Substitutions in a minibinder against a bacterial dehydrogenase domain protein

The target was a bacterial aspartate/homoserine dehydrogenase NAD-binding domain-containing protein.

Target sequence: MTEHNIAIVGLGRVGTVFLQRMLARREEGVNIVRVAQLSKTDGLKMAEEAGLPTGTIDDIVAEGSGVDVIFDLTGSPDVRQQLREKLAAAGNRHTVIAPESIARLMWTLMETGEDLPEVHAAGGY

Starting binder sequence: SARSILRRAFDRWRAREGLSEEEVDRRVERDYEALSAILRDLSPEQRERFVALLETLVDSAERQ

Here is the predicted structure of the unmutated complex.
């Protein structure tokens, strides 16, 4: 079984729904290494209740090549740029940053017939 | 291929939702364009892992 190590940045409404479905795939080779969210959201509570590591984007970058894909679901160009710069500064040529459009695509692949909501967390990630 | 993975997923959804073949084709092409944008900038190794993730998710949904 191929293992996939992912991280999620942003657990607003979009990120929470995405997290919910990825948790359903934990037994099928999808490992959620860490989630990052600044404010308390339902998604952060869900991650904590599932026993997932939480933290900041720095904590995710510190995982190095232990993360295959970072899903940036914040809707923030500043967050995406920070992730890019931090990975480059760490010399990480392994990890891919996937934008929300890719998360929506993957959502369709997992739960065909329902779209992700259009709403991000109030005040950012 | 990434296109064939997308086709499999949308064909399953078509069966549930009554989508036409034409609508499935349209959605596959739209989503493949989005994937191509990210895949273009990836190394061969990154691309292989990324496509493997897509396949895992589709295979998981098919086992439902």
């Amino acid at each position: 079984m191929t293992e996939h190590n992912i991280a999620i940045v942003g657990l607003g409404r979009v990120g929470t729904v995405f997290l919910q479905r990825m948790l359903a795939r934990r037994e099928e080779g999808v490992n959620i290494v860490r989630v990052a969210q600044l404010s308390k959201t339902d998604g952060l509570k869900m991650a904590e209740e599932a026993g997932l590591p939480t933290g900041t984007i720095d904590d995710i970058v510190a995982e190095g090549s232990g993360v295959d894909v970072i899903f940036d679901l914040t809707g923030s160009p500043d967050v995406r740029q920070q992730l890019r710069e931090k990975l480059a500064a760490a010399g990480n040529r392994h990890t891919v940053i996937a934008p929300e459009s890719i998360a929506r695509l993957m959502w369709t692949l997992m739960e065909t017939g329902e779209d992700l909501p259009e709403v991000h967390a109030a005040g950012g990630y | 291929s990434a296109r064939s993975i997308l086709r499999r997923a949308f064909d399953r959804w078509r069966a549930r939702e009554g989508l036409s073949e034409e609508e499935v084709d349209r959605r596959v092409e739209r989503d493949y364009e989005a994937l191509s944008a990210i895949l273009r900038d990836l190394s061969p190794e990154q691309r292989e892992r990324f496509v493997a993730l897509l396949e895992t998710l589709v295979d998981s949904a098919e086992r439902q």

All structures and binding outcomes described here were computed by prediction, and none was measured.

The first candidate had glycine in place of Ala9 and tyrosine in place of Phe10, both in the binder's first helix. It ranked higher than the starting design and became the current lead. Glycine gave up most of alanine's contact with the target's Leu109, but tyrosine reached that leucine while keeping phenylalanine's contact with Thr108. The ring may have taken over the job of covering this hydrophobic spot, though neither substitution was tested alone.

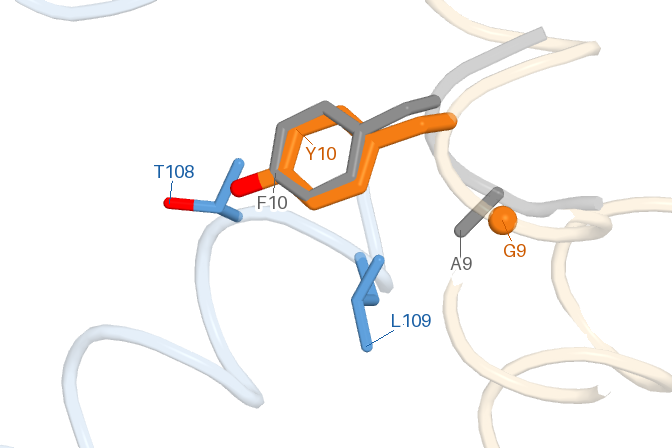
Tyrosine in place of Phe10 and glycine in place of Ala9 beside the target's Thr108 and Leu109, with old side chains gray, new ones orange and target residues blue. The close-ups each come from a single predicted structure, whose polar contacts are dashed; some don't hold up in repeat predictions, and the text doesn't count them.

Next came phenylalanine in place of Leu42, in the loop after the second helix, and alanine in place of Ser60, in the third helix. The modelled interface improved, and both were carried forward. Phenylalanine lay against the target's Val96, as leucine had. Alanine traded serine's hydrogen bonds to the target's Arg25 and Glu28 for simple packing against them, so those bonds seemed dispensable. Alanine's preference for helices may also have helped.

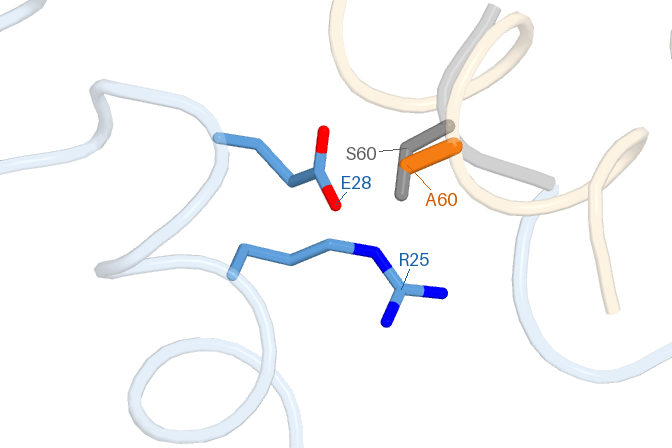
Alanine in place of Ser60, with the target's Arg25 and Glu28.

With serine in place of Asp31 in the second helix and valine in place of Leu53 in the third, the candidate ranked far lower than the current lead. Serine hardly reached the target's Leu105, on which aspartate had rested. Valine kept the target's His4 and picked up Val69, but lost Phe71 and Met106. Shorter and less suited to a helix, it probably filled this hydrophobic site poorly.

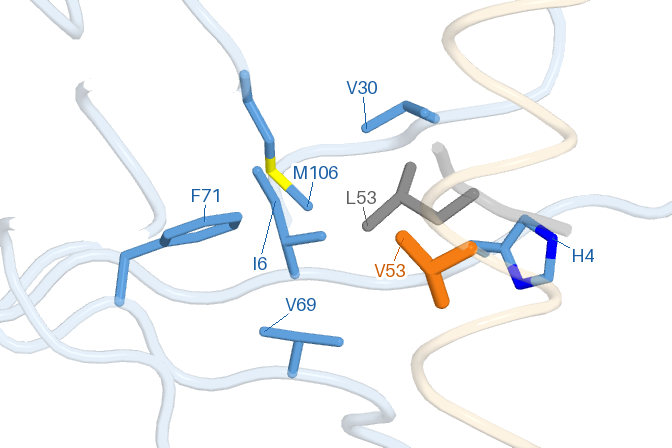
Valine in place of Leu53, with target residues including His4, Val69, Phe71 and Met106.

Lysine in place of Glu17 in the first helix, with threonine in place of Val58 in the third, was predicted to impair binding. Glutamate had only grazed the target, whereas lysine formed a salt bridge with its Asp115 and a hydrogen bond to its Gly113 backbone. However, threonine largely withdrew from the target's Leu109, and the binder's Tyr10 lost that residue too. Exposed polar contacts apparently did not make up for lost hydrophobic cover.

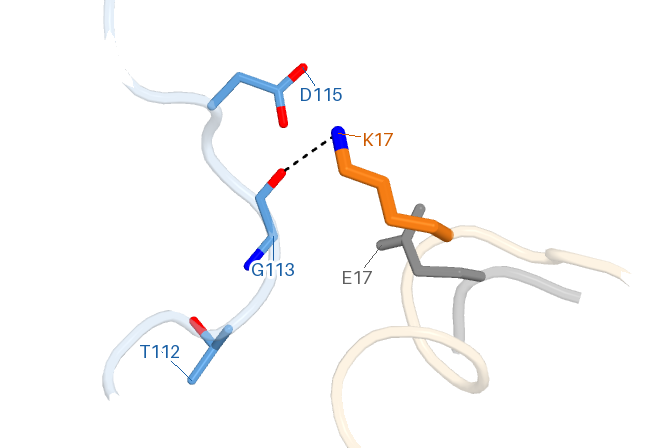
Lysine in place of Glu17, with the target's Thr112, Gly113 and Asp115.

A candidate with phenylalanine in place of Ile38, in the second helix, and tyrosine in place of Phe42 ranked better and became the current lead. Isoleucine had met the target's Pro99 and Ile102; phenylalanine kept those and spread across Val96, Ile97 and Ala98. Tyrosine stayed on Val96 and added a hydrogen bond to the Ile97 backbone. A target strand offers both nonpolar surface and polar backbone groups, which plausibly suited this pair of rings.

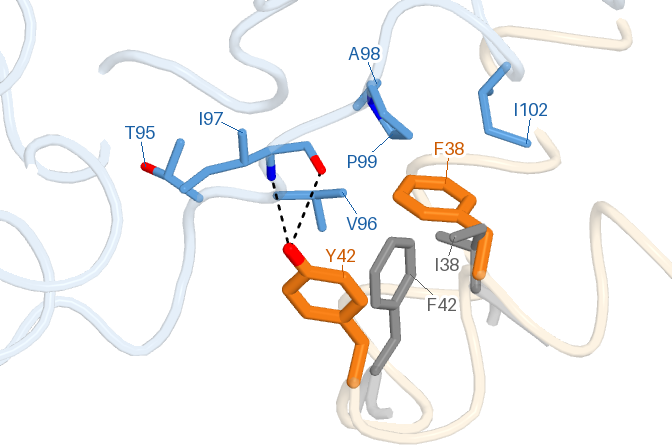
Phenylalanine in place of Ile38 and tyrosine in place of Phe42, with the target's Thr95 through Pro99 and Ile102.

Glutamine in place of Glu17 and arginine in place of Glu48, in the third helix, left the ranking essentially unchanged, and the current lead stayed. Glutamine merely brushed the target's Thr112 and Gly113, and neither residue at position 48 made a lasting contact. Charge probably mattered little at these peripheral sites.

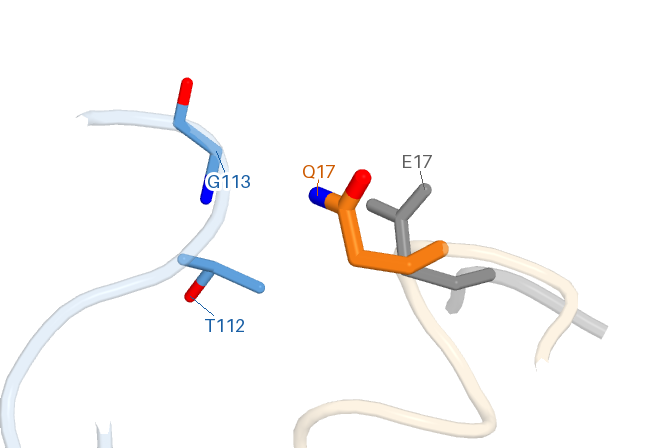
Glutamine in place of Glu17, with the target's Thr112 and Gly113.

The modelled interface deteriorated with alanine in place of Gly9 and glutamine in place of Tyr42. Alanine regained its contact with the target's Leu109. Glutamine still touched Val96 but made no hydrogen bond to the Ile97 backbone, and the binder's Phe38 lost Ile97 as well. Tyrosine may therefore have both anchored the loop and positioned the neighbouring ring.

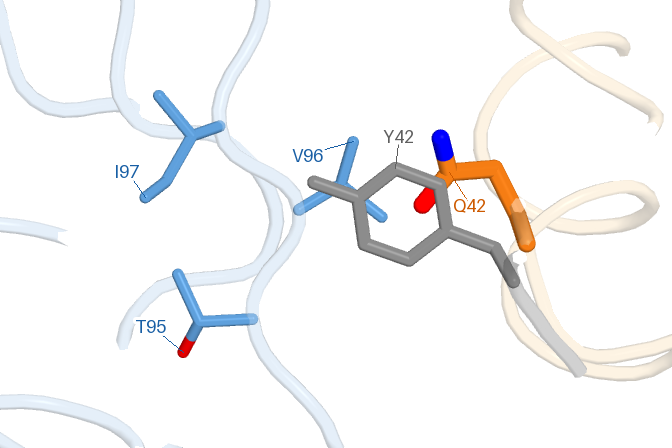
Glutamine in place of Tyr42, with the target's Thr95, Val96 and Ile97.

Tyrosine in place of Phe38, together with proline in place of Leu57 in the third helix, was predicted to diminish binding sharply. Tyrosine retained phenylalanine's contacts and added hydrogen bonds to the target's backbone at Ile97 and Ala98. Proline kept the target's Met110 and gained Leu109, but lost Met22 and Arg25. Lacking an amide hydrogen, proline disrupts helices, which made it the likelier cause and left the tyrosine's value unresolved.

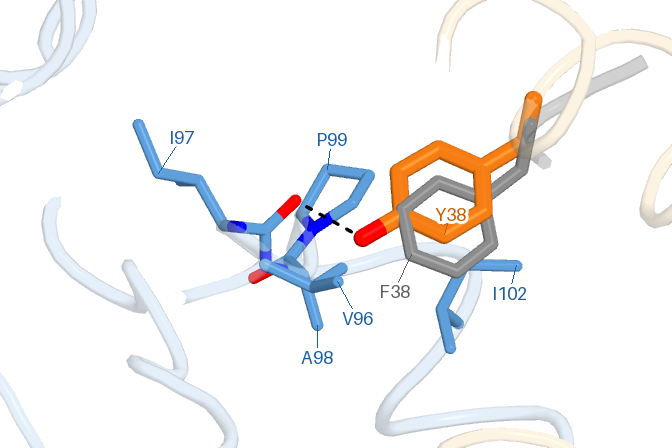
Tyrosine in place of Phe38, with the target's Val96 through Pro99 and Ile102.

Another candidate carried arginine in place of Ala34, in the second helix, and leucine in place of Tyr42. It ranked lower. Arginine, like alanine, only skimmed the target near Ile102. Leucine preserved the contact with the target's Val96 but could not hydrogen-bond to Ile97, and the binder's Phe38 again slipped off that residue. Hydrophobicity alone seemed insufficient at position 42.

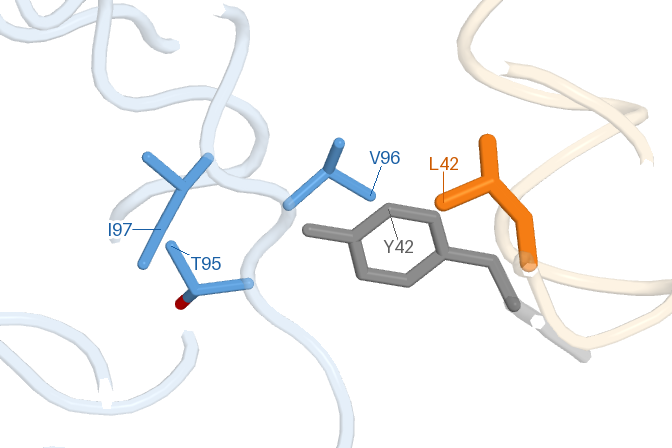
Leucine in place of Tyr42, with the target's Thr95, Val96 and Ile97.

Methionine in place of Leu6 in the first helix and glycine in place of Arg49 in the third made little difference to the ranking and were not kept. Methionine settled against the target's Leu109, which leucine had only approached. Glycine removed arginine's salt bridge to the target's Asp68, along with its hydrogen bonds and packing at His94. Either that polar network contributed less than it appeared to, or gains elsewhere offset its loss.

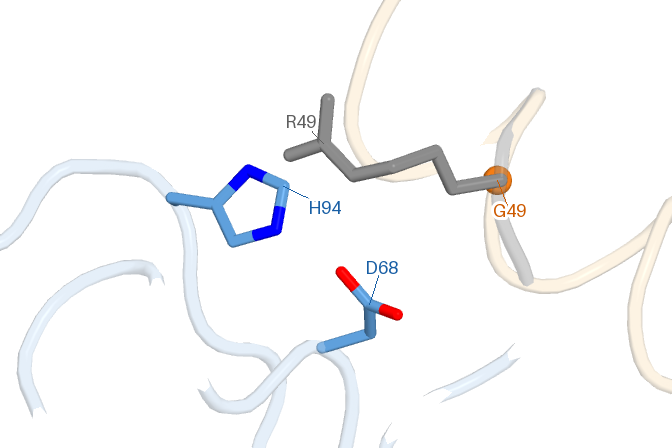
Glycine in place of Arg49, with the target's Asp68 and His94.

With leucine in place of both Ala34 and Phe38, the candidate ranked about level with the current lead and did not replace it. Leu38 held the target's Val96 and Ile102 but left Ile97, Ala98 and Pro99. Meanwhile the binder's Leu34 and Leu35 engaged the target's Leu105, and its Phe50 reached Val96 and Ala98. Hydrophobic coverage seemed to have been redistributed, so a ring at position 38 was not indispensable in this setting.

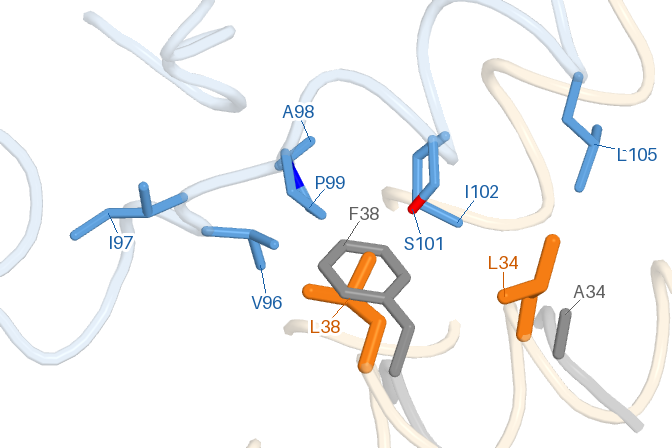
Leucine in place of Phe38 and Ala34, with target residues including Val96, Pro99, Ile102 and Leu105.

Phenylalanine in place of Tyr10, paired with leucine in place of Ala34, also produced no clear change, and the current lead stood. Phenylalanine covered the target's Thr108 and Leu109 just as tyrosine had, suggesting that the hydroxyl added little. Leucine made firmer contact than alanine with the target's Ile102 and Leu105 and reached Ser101; the contacts did not explain why this brought no gain.

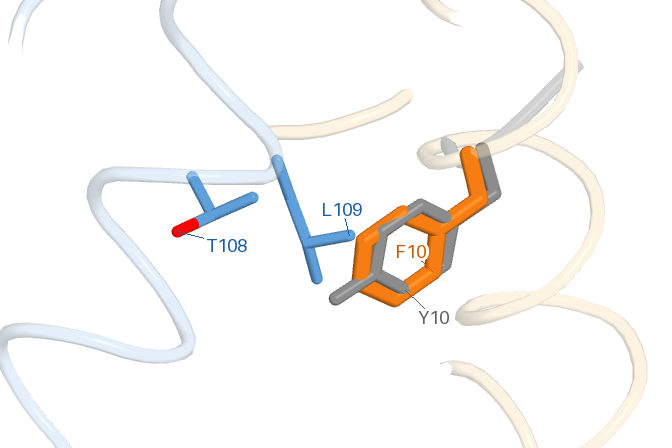
Phenylalanine in place of Tyr10, with the target's Thr108 and Leu109.

Tyrosine in place of Trp13 in the first helix, with leucine in place of Tyr42, ranked worse. Tryptophan had lain against the target's Thr108, Glu111 and Thr112 and hydrogen-bonded to the backbone at the end of that target helix. Tyrosine lost those bonds and the Thr112 contact. Leucine again forfeited the bond to the target's Ile97, so the decline could not be assigned to position 13 alone.

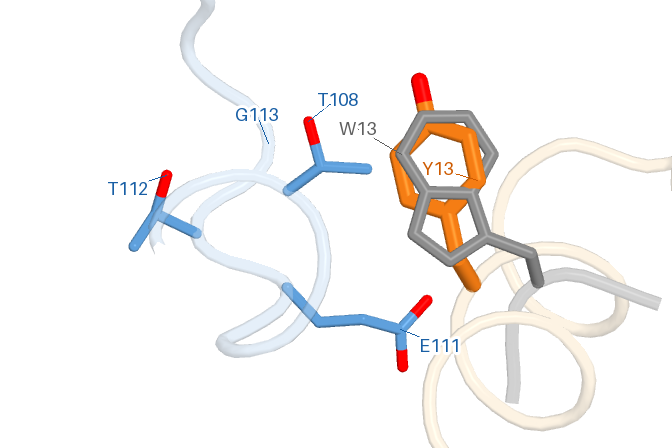
Tyrosine in place of Trp13, with the target's Thr108, Glu111, Thr112 and Gly113.

Isoleucine in place of Tyr42 and leucine in place of Phe50, in the third helix, were predicted to impair binding. Isoleucine touched the target's Val96 without bonding to Ile97. Leucine retained the target's Val69 and Met106 but fell short of Ile102, which phenylalanine had reached. Each smaller side chain may have left part of the interface underfilled.

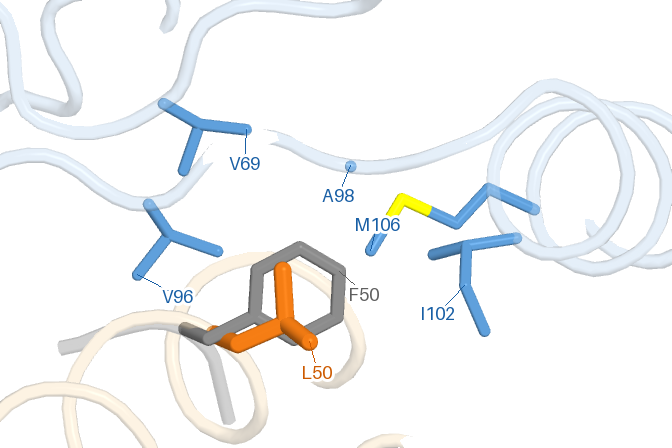
Leucine in place of Phe50, with target residues including Val69, Ile102 and Met106.

The ranking fell steeply with lysine in place of Arg12, in the first helix, and glutamate in place of Leu53. Both arginine and lysine made only glancing contact near the target's Thr112. Glutamate kept the target's His4, lost Phe71 and Met106, and brought its negative charge close to Asp68, whose salt bridge with the binder's Arg49 disappeared. Lost hydrophobic packing, compounded by repulsion, was the probable cause.

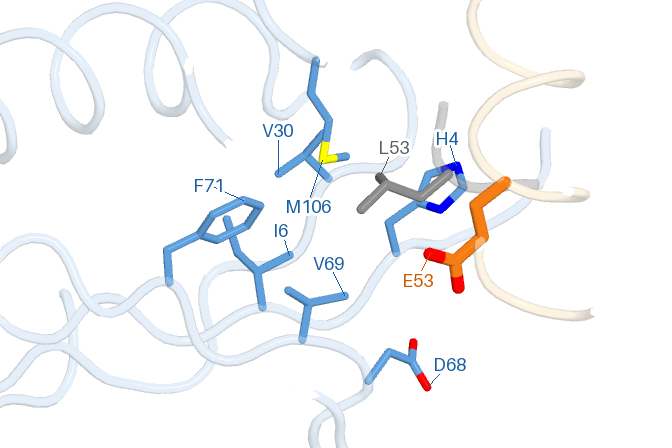
Glutamate in place of Leu53, with target residues including His4, Asp68, Phe71 and Met106.

A candidate with arginine in place of Phe38 and methionine in place of Leu57 ranked lower. Methionine reproduced leucine's contacts with the target's Met22, Arg25 and Met110. Arginine kept the target's Pro99 and Ile102 and hydrogen-bonded to Ser101, but abandoned Val96 through Ala98. A charged side chain seemed a poor match for this largely nonpolar patch.

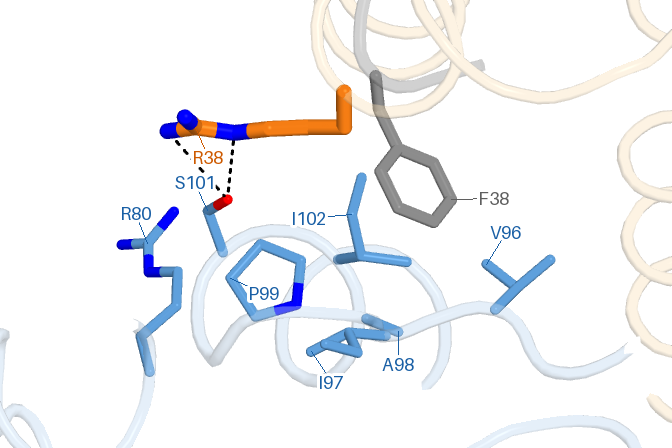
Arginine in place of Phe38, with target residues including Val96, Pro99, Ser101 and Ile102.

The best design overall was thus the lead that introduced Phe38 and Tyr42, which also carried Gly9, Tyr10 and Ala60. It ranked far higher than the starting design, and its interface was predicted with confidence.

Final binder sequence: SARSILRRGYDRWRAREGLSEEEVDRRVERDYEALSAFLRDYSPEQRERFVALLETLVDAAERQ

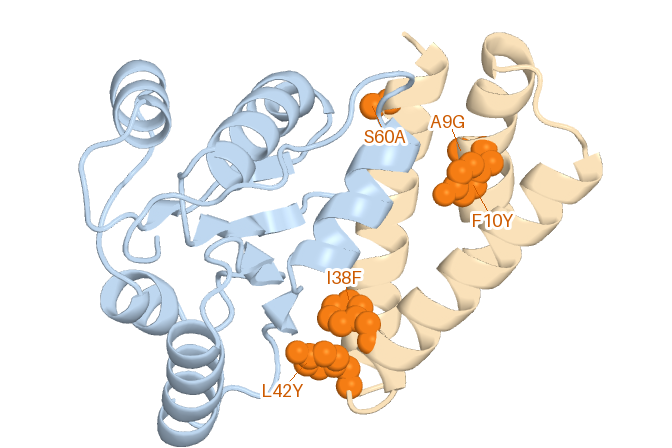
The final complex, with the target pale blue, the binder pale orange and side chains that differ from the start shown as orange spheres.

Because substitutions came in pairs, the lessons remain inferences. The predictions favored a hydrophobic face on the binder's third helix: Phe50 against the target's Val69, Ile102 and Met106, Leu53 against its Phe71 and Met106, and Leu57 against its Met22 and Met110. Along the target's Val96 to Pro99 stretch, they favored a bulky nonpolar residue at binder position 38 and tyrosine at 42, bonded to the target backbone; every candidate that replaced this tyrosine ranked lower. Around the target's Thr108 to Thr112, they favored an aromatic ring at binder position 10, tryptophan at 13 and nonpolar Val58. Alanine sufficed at position 60.

The predictions argued against a shorter or acidic side chain at binder position 53, proline at 57 and arginine at 38. Added polar contacts at the rim did not rescue candidates that lost hydrophobic packing.